# Binder mutations against the ferrous iron transporter FeoA-like domain-containing protein

The target is the ferrous iron transporter FeoA-like domain-containing protein from Pseudomonadota.

Target sequence: MMISPQPIDAASLPGQGPEAAHRPLGALHRGFSGHVFRILPAAHSNTLPAEEMERRLIELGFVEGARVAILHEGLFGRDPIAVRVNGATVALRRREAMAILVS

Starting binder sequence: GFTREEYIRIFEIYKKLFPEHAEETDFWLKLAEGSKHFHEIMKAIVDNAYENSSEEFREEVDKIQ

Structure prediction before any mutation:
């Protein structure tokens, strides 16, 4: 976890914490079922749109612990994906879903 | 964006042009109809197909008002 206030030791290294053990939803396929671990707002963007995307995903229900499943994949490039989150069905582009780490 | 009826017409056009995708296209419509996010789902699918399928599909979609 990178929330340590101490000097840059192991806690500050990307890929060294629990996030490395989880997969992005956007890389997964129809039939996946699991739970949201975390949204990584800076991992896929270093600009202001990353914060807006995180807010949108949270509003759609992608919060820590939420049940999530990929119900279907789109016709071109397997995009968008149909995702069930907690009881609602939404469509995400895989690029958007890359921000959602799941287990 | 398109109205509900117009999205349904776009799906019919798509199935006509790509009959090998008809069952999957109908499945997406059923998913969208069961969701409070109908317009967002249909927009996402149609935008992706518009960008990536064929010039003939784009031309047919462009005719819809």
């Amino acid at each position: 976890m990178m929330i340590s206030p101490q000097p840059i030791d192991a806690a500050s290294l990307p890929g060294q914490g629990p996030e490395a053990a989880h997969r992005p939803l956007g890389a997964l396929h129809r039939g996946f079922s699991g739970h949201v671990f975390r949204i990584l707002p800076a991992a896929h963007s270093n600009t202001l749109p990353a914060e807006e995307m995180e807010r949108r995903l949270i509003e759609l229900g992608f919060v820590e612990g939420a049940r999530v499943a990929i119900l279907h994949e789109g016709l071109f490039g397997r995009d968008p994906i149909a995702v069930r989150v907690n009881g609602a069905t939404v469509a995400l582009r895989r690029r958007e879903a890359m921000a959602i780490l799941v287990s | 964006g398109f109205t509900r009826e117009e999205y349904i017409r776009i799906f019919e056009i798509y199935k006509k042009l790509f009959p090998e995708h008809a069952e999957e296209t109908d499945f997406w419509l059923k998913l969208a109809e069961g969701s409070k996010h109908f317009h967002e789902i249909m927009k996402a699918i149609v935008d992706n197909a518009y960008e990536n399928s064929s010039e003939e599909f784009r031309e047919e979609v462009d005719k819809i008002q």

Every structure and effect reported here rests on computational prediction rather than measurement.

## F27Y

F27Y, in binder helix 2, is predicted to be neutral. Phenylalanine rests against target H72, and tyrosine keeps that contact while also reaching target A82. Elsewhere, contacts are both gained and lost. Either aromatic ring appears acceptable, and the starting sequence remains the working design.

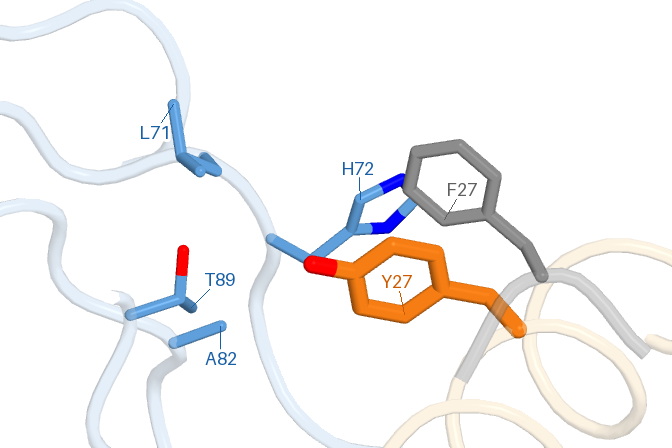
F27Y, with the old side chain in gray, the new one in orange and target L71, H72, A82 and T89 in blue. Dashes in these pictures mark polar contacts in a single prediction; the discussion ignores those that don't recur across predictions.

## W28K

The helix 2 variant W28K is expected to be a weaker binder. Tryptophan covers target H72, E73, G74, P80, I81 and A82 and hydrogen-bonds to the E73 backbone. The variant cannot be placed reliably on the target, but a flexible, charged lysine is probably a poor substitute for this broad ring. W28 stays.

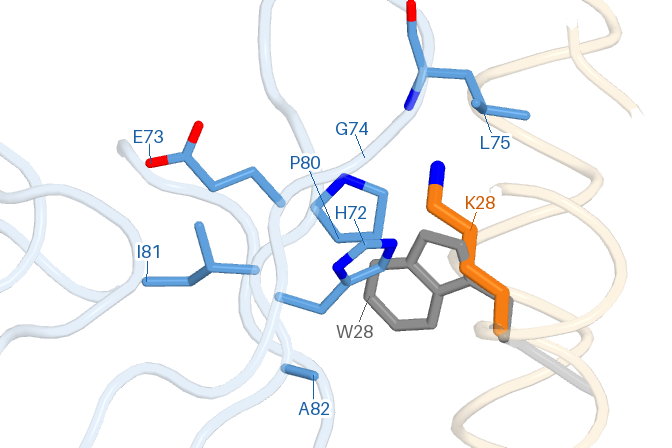
W28K laid onto the earlier pose, with target H72 to L75 and P80 to A82.

## N48V

With N48V, in helix 3, computed binding goes up sharply. Asparagine touches target P80 and hydrogen-bonds to the backbone of target F76 and D79. Valine gives up those bonds and nestles against all three residues and target R93, while binder L31 gains contact with target T89. A compact nonpolar group may fit this loop better and cost less to remove from water. The variant becomes the working design.

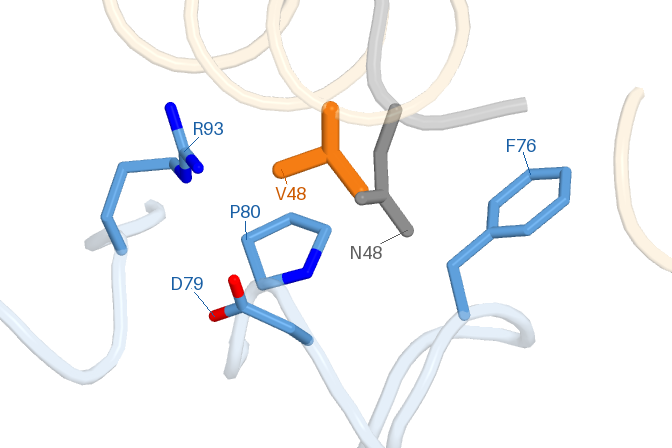
N48V among target F76, D79, P80 and R93.

## I45A

I45A, also in helix 3, is predicted to diminish binding. Both side chains only graze target P80, so the direct contact explains little. Binder H21 loses its contact with target L75, suggesting that isoleucine supports the interface indirectly. The mutation is not kept.

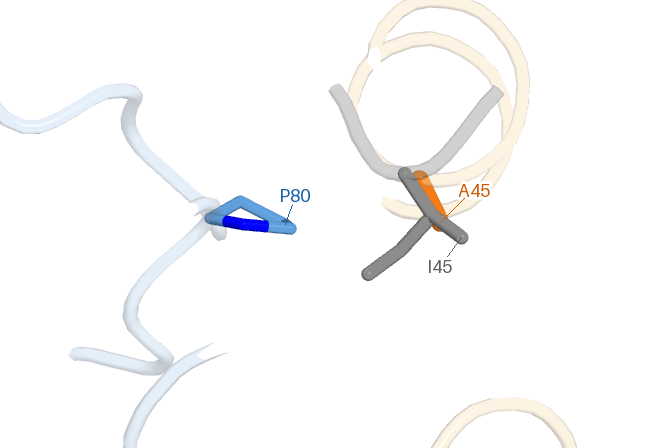
I45A beside target P80.

## E51R

The helix 3 charge reversal E51R is predicted to be strongly deleterious. Glutamate forms a salt bridge with target R93, whereas the variant has no dependable modelled position on the target. Arginine presumably turns that attraction into repulsion, and E51 is retained.

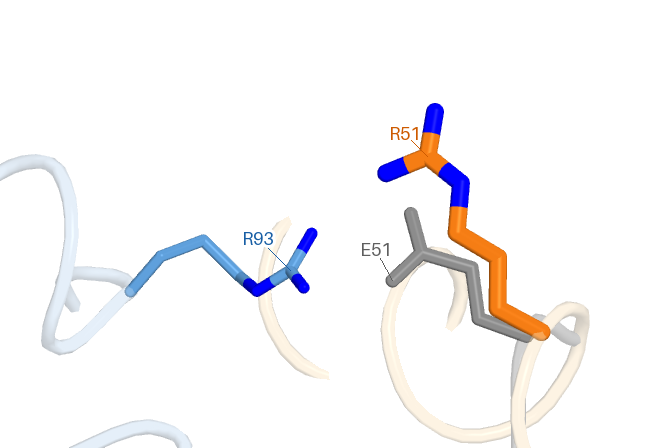
E51R laid onto the earlier pose, near target R93.

## V48Y

Computed binding goes down steeply with V48Y. Of valine's target partners, F76, D79, P80 and R93, tyrosine keeps only F76, and the binder shifts on the target. The ring seems too bulky for the site that valine fills, so the working design keeps V48.

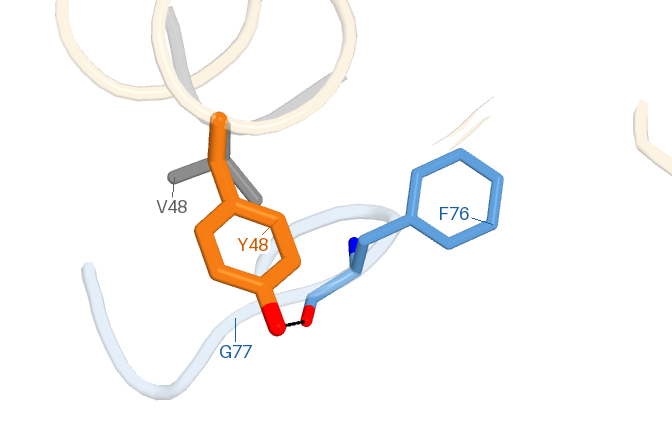
V48Y with target F76 and G77, the old binder laid onto the new pose.

## L31N

L31N, in helix 2, is expected to give a much weaker binder. Leucine leans on target T89, and with asparagine the binding arrangement becomes uncertain. The side chains are similar in size, which points to lost nonpolar character as the likely cause. Leucine is retained.

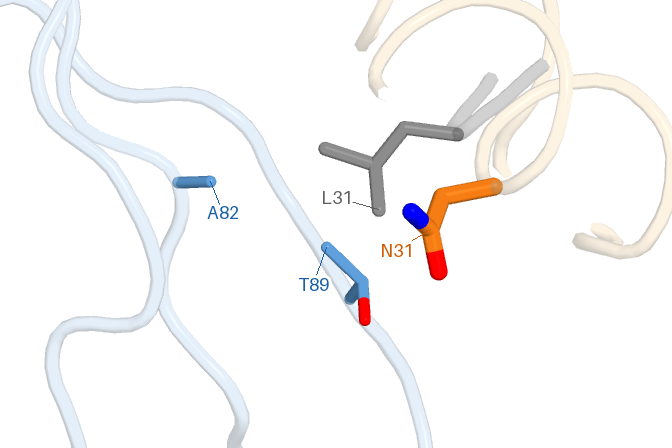
L31N near target A82 and T89.

## F27Q

F27Q is predicted to be deleterious. Glutamine still meets target H72, as phenylalanine does, but binder E24 loses its hydrogen bond to that histidine. Since tyrosine is tolerated at position 27, an aromatic ring may help to seat helix 2 against H72. The working design is unchanged.

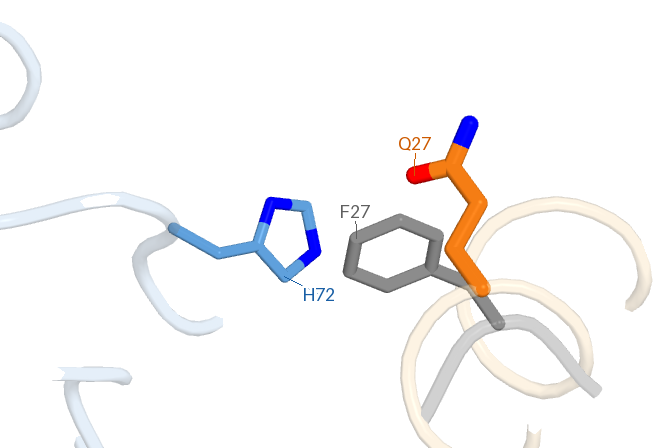
F27Q next to target H72.

## W28L

W28L is predicted to diminish binding greatly. In the working design, tryptophan spans target H72, G74, P80, I81 and A82, while the leucine variant yields no trustworthy arrangement. Together with W28K, this suggests that the site needs a large, flat ring and that hydrophobicity alone is insufficient. Tryptophan remains.

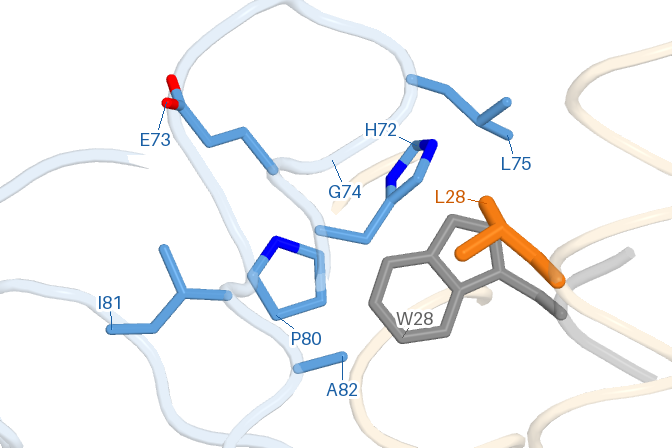
W28L facing target H72 to L75 and P80 to A82.

## A44M

Computed binding is essentially unchanged by A44M, in helix 3. Alanine contacts target P80 and A91, and methionine additionally reaches target L92 and R93, while binder L31 loses target T89. There appears to be room for a longer side chain, but no net gain from it. A44M is not carried forward.

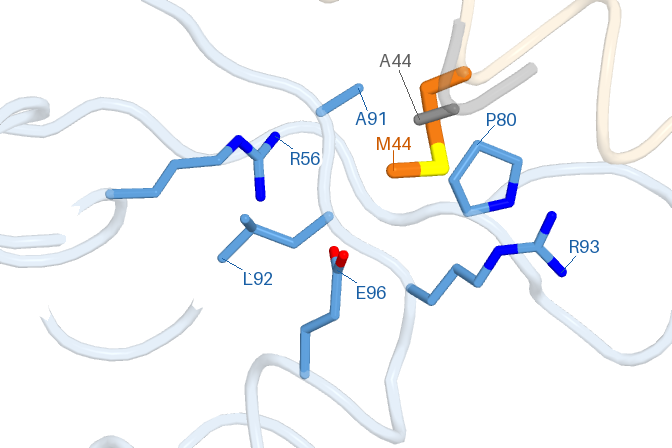
A44M with target R56, P80, A91, L92, R93 and E96.

## E24A

The helix 2 variant E24A is expected to be a weaker binder. Glutamate lies against target H72 and L75 and hydrogen-bonds to H72, whereas alanine reaches only L75. Loss of that bond, also seen with F27Q, plausibly contributes. E24 is kept.

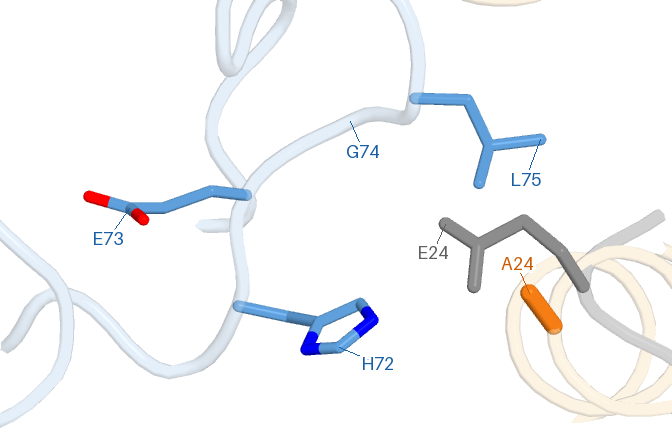
E24A alongside target H72, E73, G74 and L75.

## H21L

H21L, in the loop before helix 2, is predicted to be highly deleterious. Histidine sits against target L75, but leucine makes no consistent contact with the target despite being nonpolar. Histidine's shape or polarity may position the loop, although the lost contact does not readily explain so large an effect. The variant is set aside.

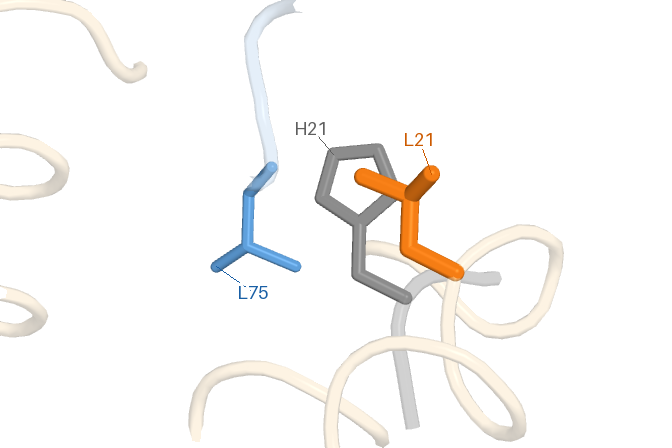
H21L near target L75.

## E51K

With E51K, computed binding goes down markedly. The salt bridge to target R93 disappears, and lysine finds no stable partner on the target. Among other changes, binder H21 loses target L75 and binder E24 loses its hydrogen bond to target H72. As with E51R, a positive charge near R93 is the probable problem, and glutamate stays.

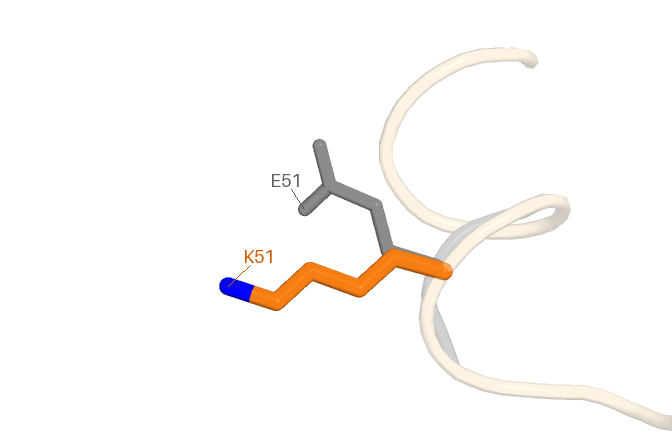
E51K, the old binder laid onto the new pose, with no target residue close enough to be drawn.

## H21G

H21G is predicted to diminish binding. Glycine has no side chain to replace histidine's contact with target L75. The penalty is smaller than for leucine, a difference the contacts do not explain. The working design retains H21.

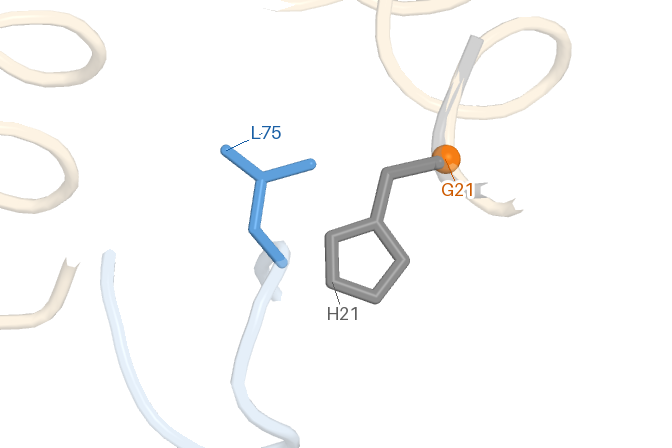
H21G near target L75.

## H37I

A far weaker binder is expected from H37I, in the loop between helices 2 and 3. Histidine contacts target L60 and V90, and the variant's placement is unresolved. Although both partners are nonpolar, branched isoleucine may fit them less well than a flat ring, or may distort the binder loop. The mutation is dropped.

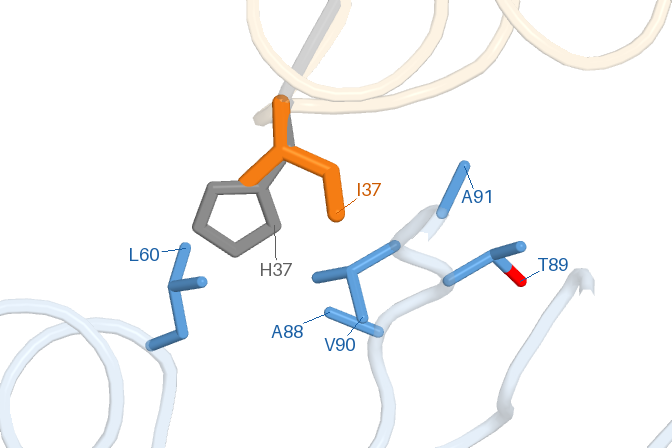
H37I laid onto the earlier pose, with target L60 and A88 to A91.

## A49W

A49W, in helix 3, is predicted to boost binding. Alanine scarcely reaches target F76, whereas tryptophan lies against it. Binder E51 also gains a salt bridge to target R95, while some contacts lapse, including that of binder Y14 with target F76. The aromatic contact and the added charge pair may both contribute. This variant becomes the working design.

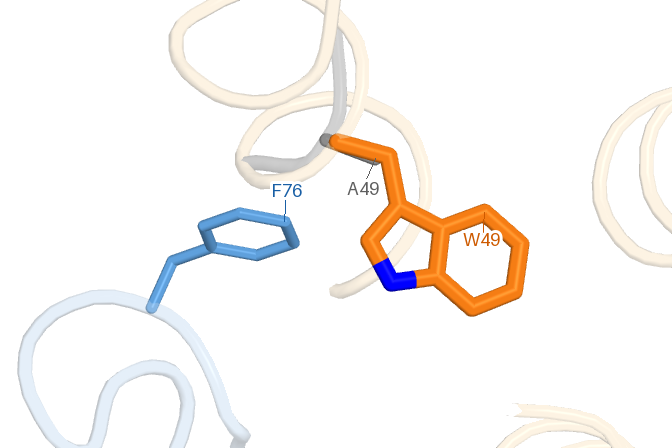
A49W beside target F76.

## N48V/A49W

The best design of the series carries N48V/A49W and is expected to be a much stronger binder than the starting sequence. Its interface is predicted with confidence.

Final binder sequence: GFTREEYIRIFEIYKKLFPEHAEETDFWLKLAEGSKHFHEIMKAIVDVWYENSSEEFREEVDKIQ

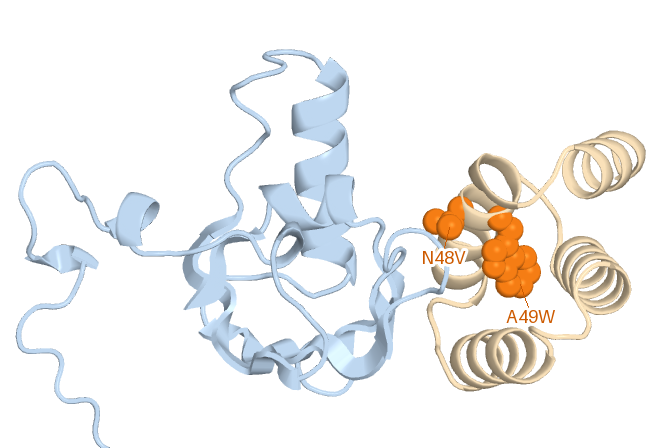
The final complex, with the target in pale blue, the binder in pale orange and the N48V/A49W side chains as orange spheres.

## What the predictions favor

On binder helix 3, the predictions favor a compact nonpolar residue at 48, against the target loop from F76 to P80, and a large aromatic at 49, against target F76. They also favor glutamate at 51, facing target R93 and R95. Isoleucine is preferred to alanine at 45, while 44 accepts alanine or methionine.

On helix 2, the preferred residues around target H72 are a hydrogen-bonding glutamate at 24, an aromatic ring at 27 and tryptophan at 28, with leucine at 31 against target T89. In the binder loops, histidine is favored both at 21, against target L75, and at 37, against target L60 and V90.

The predictions argue most strongly against a positive charge at 51, a bulky ring at 48, leucine at 28, asparagine at 31 and branched aliphatic replacements for either loop histidine. Added bulk or hydrophobicity appears to help only where the side chain matches the local shape of the target.